# Nanobody substitutions at the surface of a SnoaL-like protein

A tryptophan in a helix near the C-terminus marked the binding site on the target, a bacterial SnoaL-like domain-containing protein. The site also took in an exposed loop and a second helix bearing proline and methionine.

Target sequence: MNARANLKVWHDHFKDKTGTDLADQIADDAVFHSPVVHTPQVGKPMVVAYLSAADLVLANDSFRYVREIVDESQNMAMLEFELELDGIQVNGVDIISWNEDGKIQDFKVIVRPLKAINKVWEEMGKMLEKMKG

Starting nanobody: EVQLVESGGGLVQPGRSLTLSCAASGFITDSDFFGWYRQAPGKQRELVALIFGSLTAYADSVKGRFTISRDNAKNSIYLQMNSLRPEDTALYYCAKIEFRRTPYGIYQFIYWGQGTQVTVSS

Backbone model:
């Protein structure tokens, strides 16, 4: 209902690593758009899995949000971020849309430049290998 | 090419349990995404459980009642369904979800089994 309130929930997730469950923020029919994978990821189980893996890759001391734009009429936000992975600067935008229940309905990540995209893809691959049980 | 064969479906009373099995004919690894989808009459196919390495995730409607698991040595994926409800009545599909690099990008492909019917009736 309120984009700024919904955005606060998202930001609090980053602050409380042992608190709010990511799955509780995601709509059952949510869609995730990867900066690397062409095909959208559909459904809460897939979106949670993908966002959890991305958090493990991108959650380092250099990560910060640097600009935000909030559109109350569309219940959405754009959050520009920056981070460094192994000496490679990564700059991107999280584009988040919420439904009427305040759940994330659509989440898109855009990344620049090309070598940052390649680095993110490489690190996602490494993370997937570490998740072998 | 991977073939997926589901088994274990049937008619059960509400509150009972079933275990679905999915035998994969091809090579599988922990790097593969496997899921159970279901399709009730007149509804779209929905992903209810996903396994990828040690990570599992569930739709809200089944969380706490269903458990997905994998046995790589047997090339098999399982869905333990407890406390079954009439709303769980559906055709259940095992799926392998692959990500492939093409000249136009990385694309998701889904390999489907034929499905196994689960009917929960009082």
């Amino acid at each position: 209902m309120n984009a700024r309130a919904n955005l606060k929930v998202w930001h609090d997730h980053f602050k409380d690593k042992t608190g709010t469950d990511l799955a509780d923020q995601i709509a059952d029919d949510a869609v995730f758009h990867s900066p690397v994978v062409h095909t959208p990821q559909v459904g809460k189980p897939m979106v949670v899995a993908y966002l959890s893996a991305a958090d493990l890759v991108l959650a380092n001391d250099s990560f910060r949000y640097v600009r935000e734009i909030v559109d109350e009429s569309q219940n959405m936000a754009m959050l520009e971020f920056e981070l460094e992975l192994d000496g490679i600067q990564v700059n991107g935008v999280d584009i988040i849309s919420w439904n009427e229940d305040g759940k994330i309905q659509d989440f898109k990540v855009i990344v620049r430049p090309l070598k940052a995209i390649n680095k993110v893809w490489e690190e996602m691959g490494k993370m997937l290998e570490k998740m072998k049980g | 090419e991977v073939q997926l064969v589901e088994s274990g479906g049937g008619l059960v009373q509400p509150g009972r349990s079933l275990t679905l099995s999915c035998a994969a004919s091809g090579f599988i690894t922990d790097s593969d995404f496997f899921g159970w989808y279901r399709q009730a009459p007149g509804k779209q196919r929905e992903l209810v459980a996903l396994i990828f390495g040690s990570l599992t995730a569930y739709a809200d409607s089944v969380k706490g009642r269903f458990t997905i698991s994998r046995d790589n040595a047997k090339n098999s994926i399982y869905l333990q369904m407890n406390s079954l409800r009439p709303e769980d009545t559906a055709l259940y599909y095992c799926a392998k979800i692959e990500f492939r690099r093409t000249p136009y990008g990385i694309y998701q492909f889904i390999y489907w089994g034929q499905g196994t019917q689960v009917t929960v009736s009082s």

All structures and outcomes described here were computed, and none was tested at the bench. Residues were numbered sequentially along each chain, without an antibody numbering scheme. Each candidate carried substitutions in the nanobody and was compared with the parent, the best design at that point.

## 1. D30W

D30W lowered predicted affinity sharply. In the parent, this CDR1 aspartate lay against target K132, whereas the candidate could not be placed reliably on the target. A small acidic side chain probably suited the neighbouring lysine better than a bulky indole.

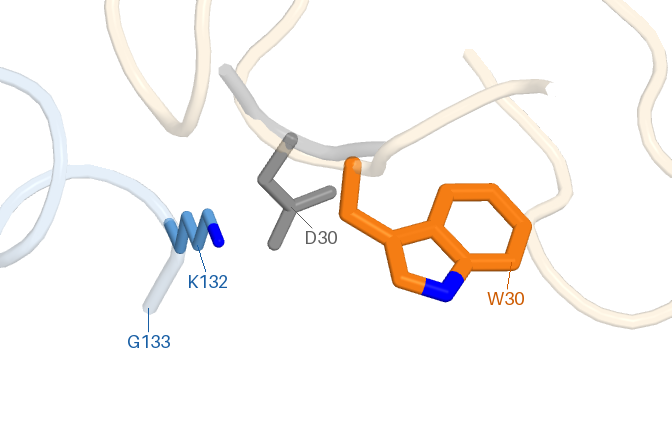
D30W near target K132 and G133, with the old side chain in gray, the new one in orange and target residues in blue. In every panel, a dashed line is a polar contact in that particular model; only those that persist from model to model count as bonds in the text.

## 2. Y107S

With Y107S, predicted affinity was much lower. The CDR3 tyrosine had rested on target H38, and the serine variant had no dependable binding geometry. Serine kept a hydroxyl but lacked the ring, suggesting that a broad surface against the histidine mattered.

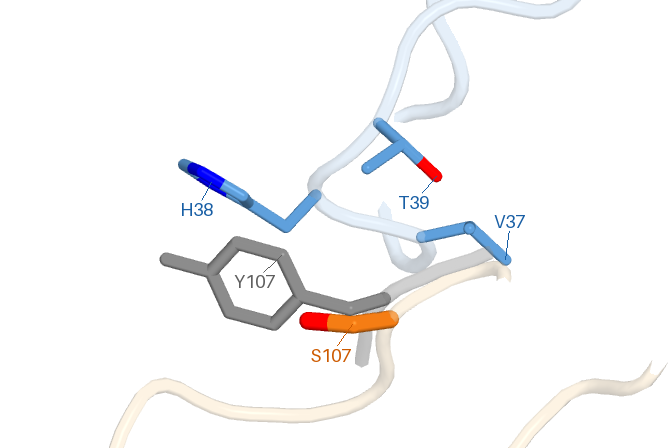
Y107S beside target V37, H38 and T39.

## 3. Y58V

Y58V gave lower predicted affinity. The CDR2 tyrosine had only grazed target K44 and P45, and valine kept just the marginal contact with P45. So small a difference did not clearly explain the loss.

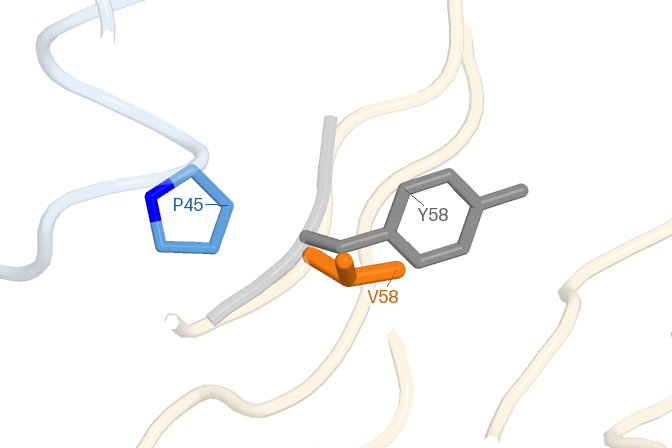
Y58V beside target P45.

## 4. A57V+I106H

Predicted affinity fell steeply with A57V+I106H, and the complex was not modelled with confidence. Binder A57 had sat against target P45. Binder I106 had nestled among target V36, V37 and W121 while forming a main-chain hydrogen bond with H38. Polar histidine may have fitted that hydrophobic patch poorly, or valine may have crowded the proline, but the effects were not separated.

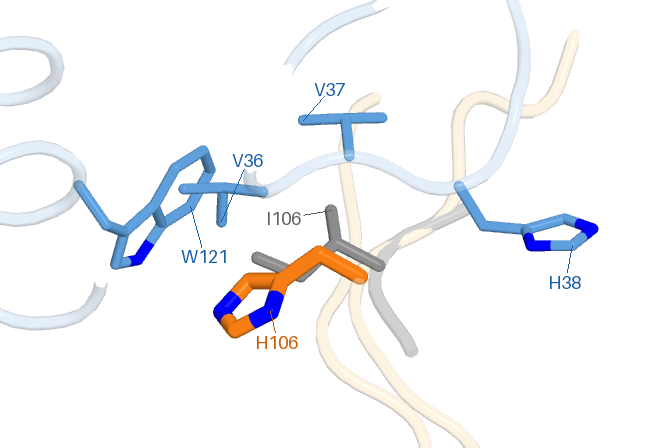
I106H among target V36, V37, H38 and W121.

## 5. D30K

The D30K candidate had lower predicted affinity. Lysine still touched target K132, as aspartate had, but brought a positive charge next to another. Together with the tryptophan result, this suggested a preference for a small or acidic residue here.

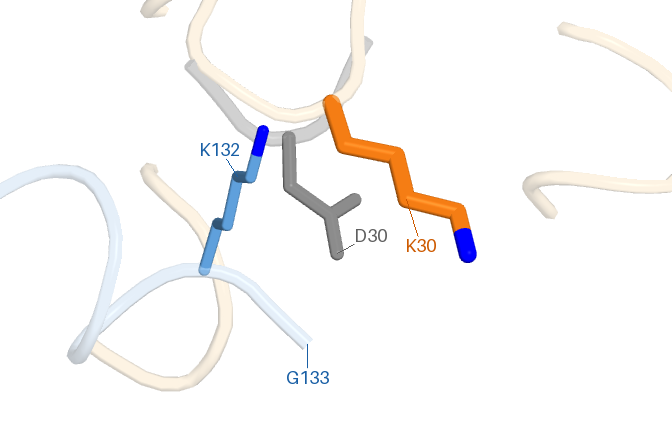
D30K near target K132 and G133.

## 6. I106N

I106N reduced predicted affinity. Asparagine preserved the main-chain bond to target H38 and the packing against V37 and W121, but replaced packing on V36 with a hydrogen bond to its backbone. The added bond apparently did not repay the cost of putting an amide in nonpolar surroundings.

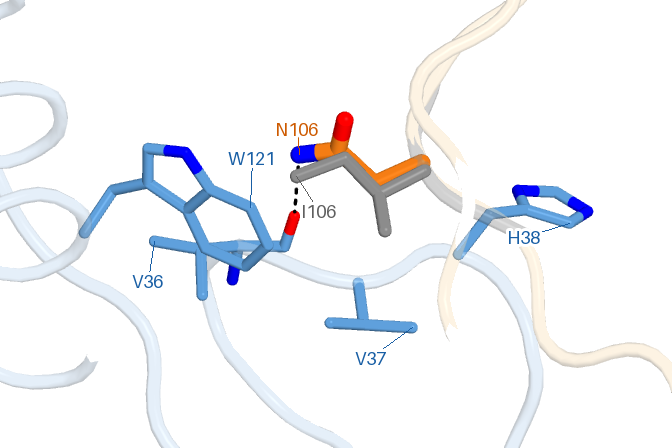
I106N among target V36, V37, H38 and W121.

## 7. L50Y+Y107H

For L50Y+Y107H, predicted affinity was far lower, and no reliable placement emerged. Binder L50 in CDR2 had covered target P45 and M46, while binder Y107 had leaned on target H38. Extra bulk against the helix or a smaller ring against the loop could each have contributed.

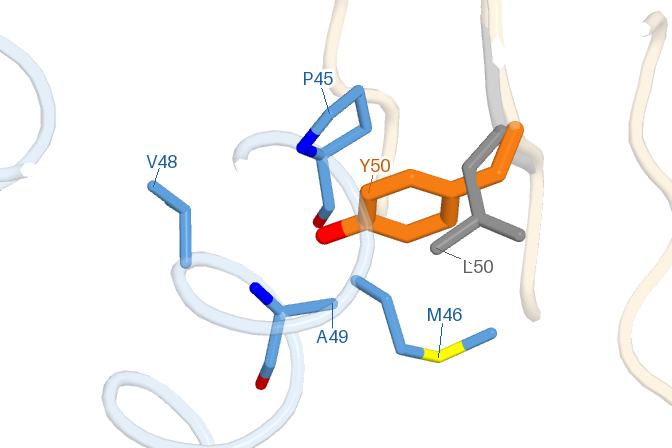
L50Y near target P45, M46, V48 and A49, with the candidate laid onto the parent's pose.

## 8. I97R+F99Y

I97R+F99Y caused a large drop in predicted affinity and left the binding mode uncertain. In the parent, binder I97 had contacted target M46, and binder F99 had met target V37 and Q41. Both substitutions added polarity to largely nonpolar CDR3 contacts, a plausible penalty that could not be assigned to either alone.

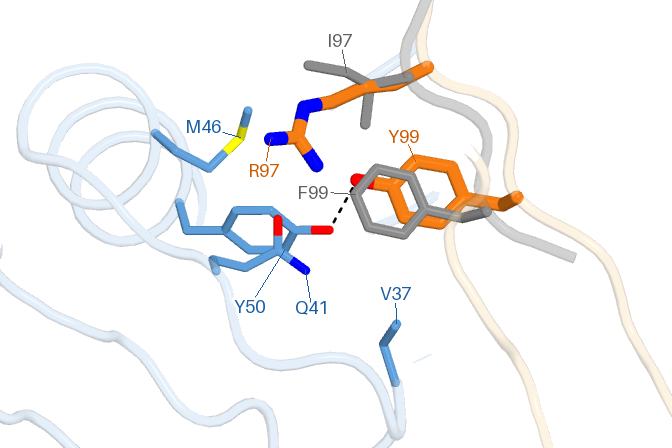
I97R+F99Y with target V37, Q41, M46 and Y50.

## 9. R100D

R100D raised predicted affinity. Neither arginine nor aspartate made a persistent contact with the target, so direct contacts did not explain the gain. The charge reversal may have acted indirectly, through the conformation of CDR3. This candidate replaced the starting design as the parent.

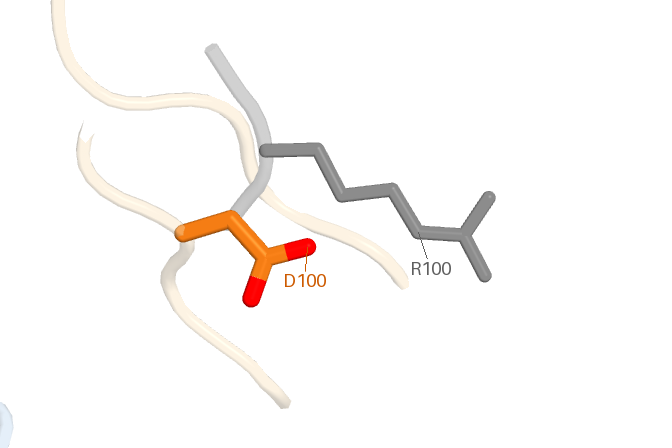
R100D, with no target residue close enough to be drawn.

## 10. R101P

Predicted affinity was much lower after R101P. In the new parent, this arginine ran along the target's helix, packing against W121 and G125, hydrogen bonding to the E122 backbone and forming a salt bridge with E129. Proline held no lasting contact, and the backbone bond from binder T102 to target W121 also disappeared. Proline probably both removed the side chain's reach and distorted the loop.

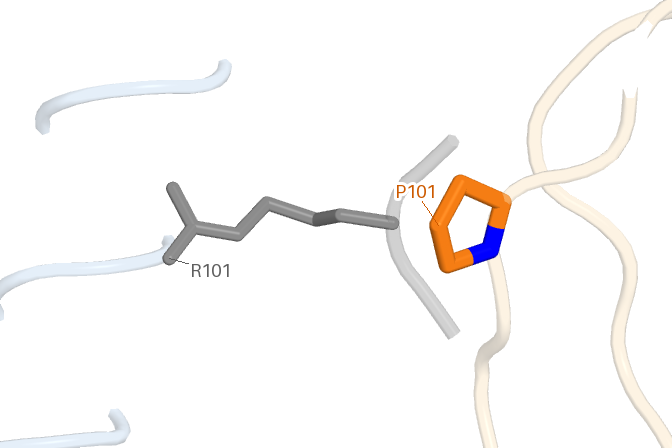
R101P, with the parent laid onto the new pose and no target residue close enough to be drawn.

## 11. F52V

F52V gave higher predicted affinity. Valine kept the CDR2 contact that phenylalanine had made with target M131, and binder S31 gained one with target K132. The smaller hydrophobic residue may have let neighbouring CDR1 settle closer. F52V was carried forward with R100D.

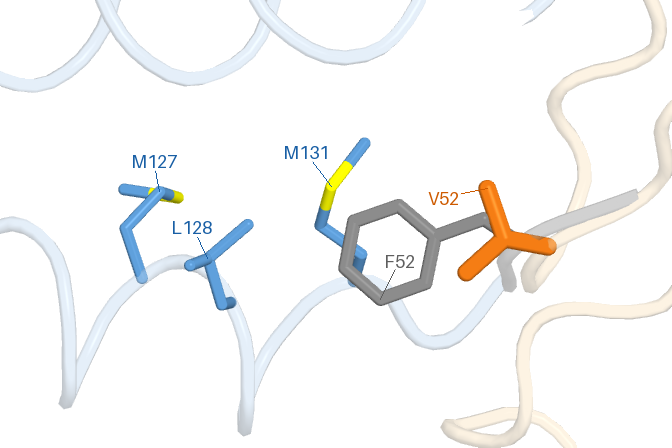
F52V beside target M127, L128 and M131.

## 12. P103Y

P103Y lowered predicted affinity substantially. Proline had merely brushed target W121, and tyrosine found no stable partner. Contacts shifted elsewhere: target M131 lost binder F33 and V52 and instead met binder S54 and L55. This distant rearrangement suggested that the proline served mainly to shape CDR3 and orient the nanobody.

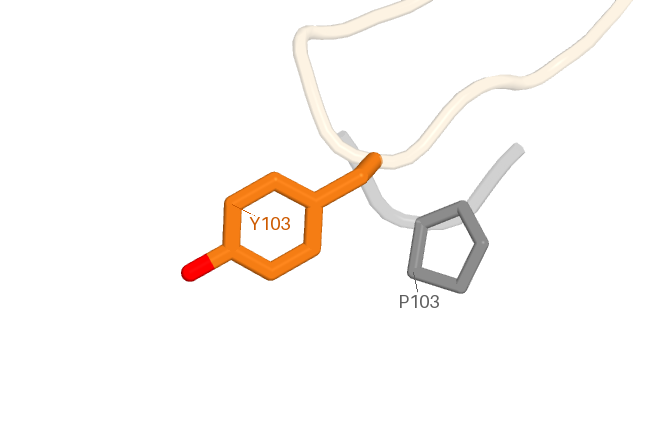
P103Y, with the parent superimposed on the new pose and no target residue near enough to show.

## 13. D30Y+R101T

With D30Y+R101T, predicted affinity was far below the parent's. Binder D30 had scarcely reached target M131, whereas tyrosine bonded to its backbone and packed against M131 and K132. Threonine, however, lost the arginine's contacts with target W121, E122 and E129. That loss was the likelier cause in view of R101P, although neither substitution was tested alone.

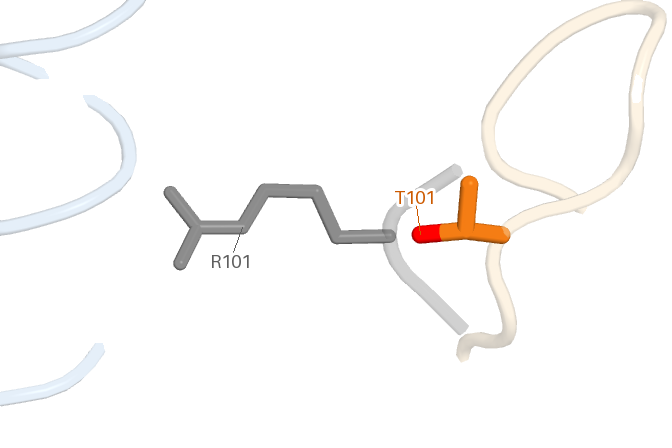
R101T, with the parent laid onto the new pose and no target residue within drawing range.

## 14. L55N

L55N led to much lower predicted affinity. The CDR2 leucine had pressed against target A49, but asparagine made no consistent contact, and binder A57 also lost target V48. This nonpolar stretch of helix appeared to need a hydrophobic partner.

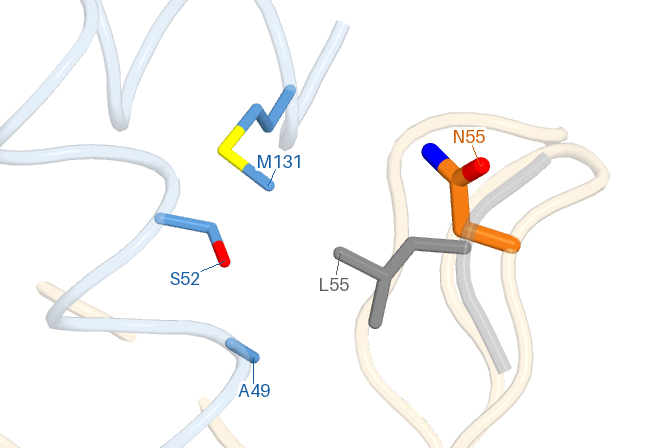
L55N near target A49, S52 and M131.

## 15. R101Y

Predicted affinity dropped markedly with R101Y. Tyrosine packed against target W121 and hydrogen bonded to it, but lacked the arginine's links to E122 and E129. Binder F99 also lost target Q41 and L128. Like proline and threonine, tyrosine seemed unable to replace a long, flexible, positive side chain along this helix.

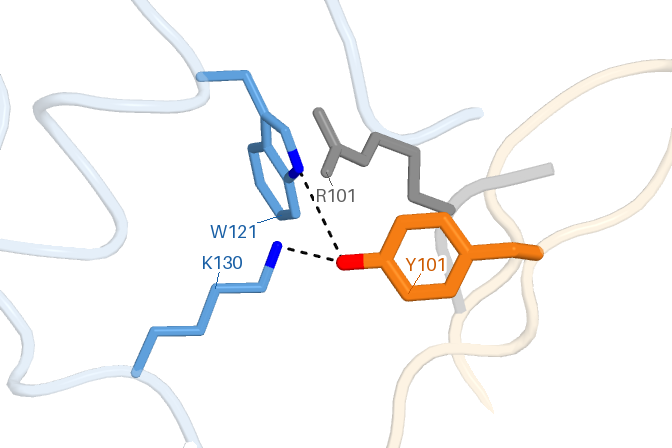
R101Y near target W121 and K130, with the parent laid onto the new pose.

## 16. F33W+T102R

Predicted affinity was higher with F33W+T102R. In CDR1, phenylalanine had contacted target M131, whereas tryptophan spanned M46, A49, L128 and M131 and hydrogen bonded to the L128 backbone. Arginine at binder position 102 kept threonine's backbone bond to target W121, and binder G105 gained another.

Binder R101 exchanged its hydrogen bond to target E122 for packing and lost its salt bridge with E129, which now lay near the like-charged binder D100. The salt bridge was therefore apparently dispensable in this setting. An indole bridging two helices offered a plausible reason for the gain, but its contribution was not isolated. Both substitutions were carried forward.

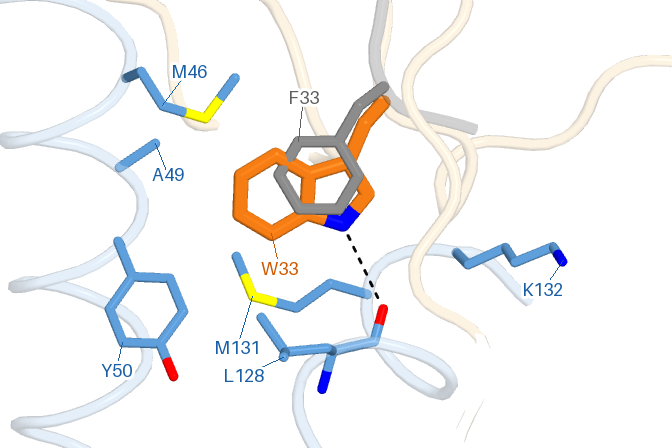
F33W among target M46, A49, L128 and M131.

## 17. V52P+Y58A

V52P+Y58A yielded far lower predicted affinity. Proline contacted target A49 where valine had contacted M131, while alanine skimmed target K44 and P45 much as tyrosine had. Binder L55 and A57 lost their packing on target A49 and V48, respectively. Proline may have reshaped CDR2, although Y58V had shown that replacing the tyrosine could carry its own cost.

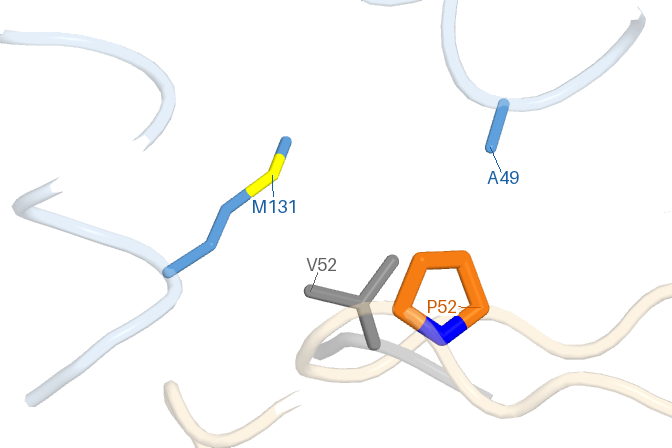
V52P near target A49 and M131.

## The resulting design

Candidate 16 was the best overall. It carried F33W+F52V+R100D+T102R, and its predicted affinity was far higher than that of the starting design, with a confidently modelled interface.

Final sequence: EVQLVESGGGLVQPGRSLTLSCAASGFITDSDWFGWYRQAPGKQRELVALIVGSLTAYADSVKGRFTISRDNAKNSIYLQMNSLRPEDTALYYCAKIEFDRRPYGIYQFIYWGQGTQVTVSS

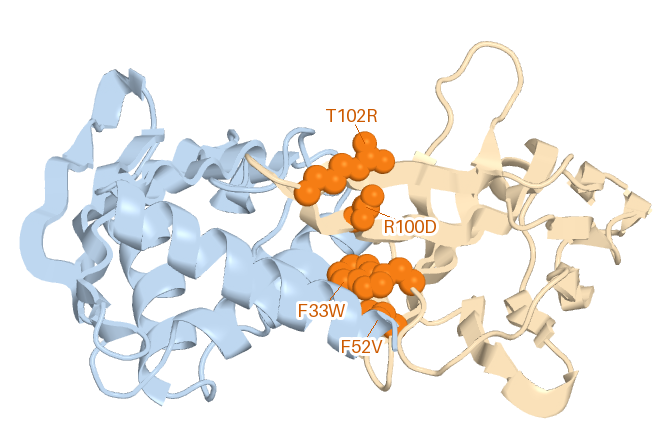
The whole final complex, with the target in pale blue, the binder in pale orange and side chains that differ from the start as orange spheres.

## What the predictions favored

The predictions favored hydrophobic coverage of both target helices. Binder L47, L50, L55, A57 and I97 covered the stretch from target P45 to A49, a compact valine at binder position 52 met target M131, and a large aromatic residue at position 33 joined the two surfaces. Framework D60 added a salt bridge with target K44, although it was never varied.

Along the target loop, the favored CDR3 combined backbone hydrogen bonds with nonpolar packing. It placed an aliphatic residue at position 106 against target V36, V37 and W121, and aromatic rings at 99 and 107 against target V37 and H38, respectively. Arginine was preferred at binder position 101, as were aspartate at 100 and proline at 103, the latter two probably for indirect reasons.

The changes to avoid, on these predictions, were polar residues at binder positions 55 and 106, loss of the ring at 58 or 107, a bulky or positive residue at 30, and replacement of R101 or P103. New hydrogen bonds did not by themselves raise predicted affinity when existing packing was given up.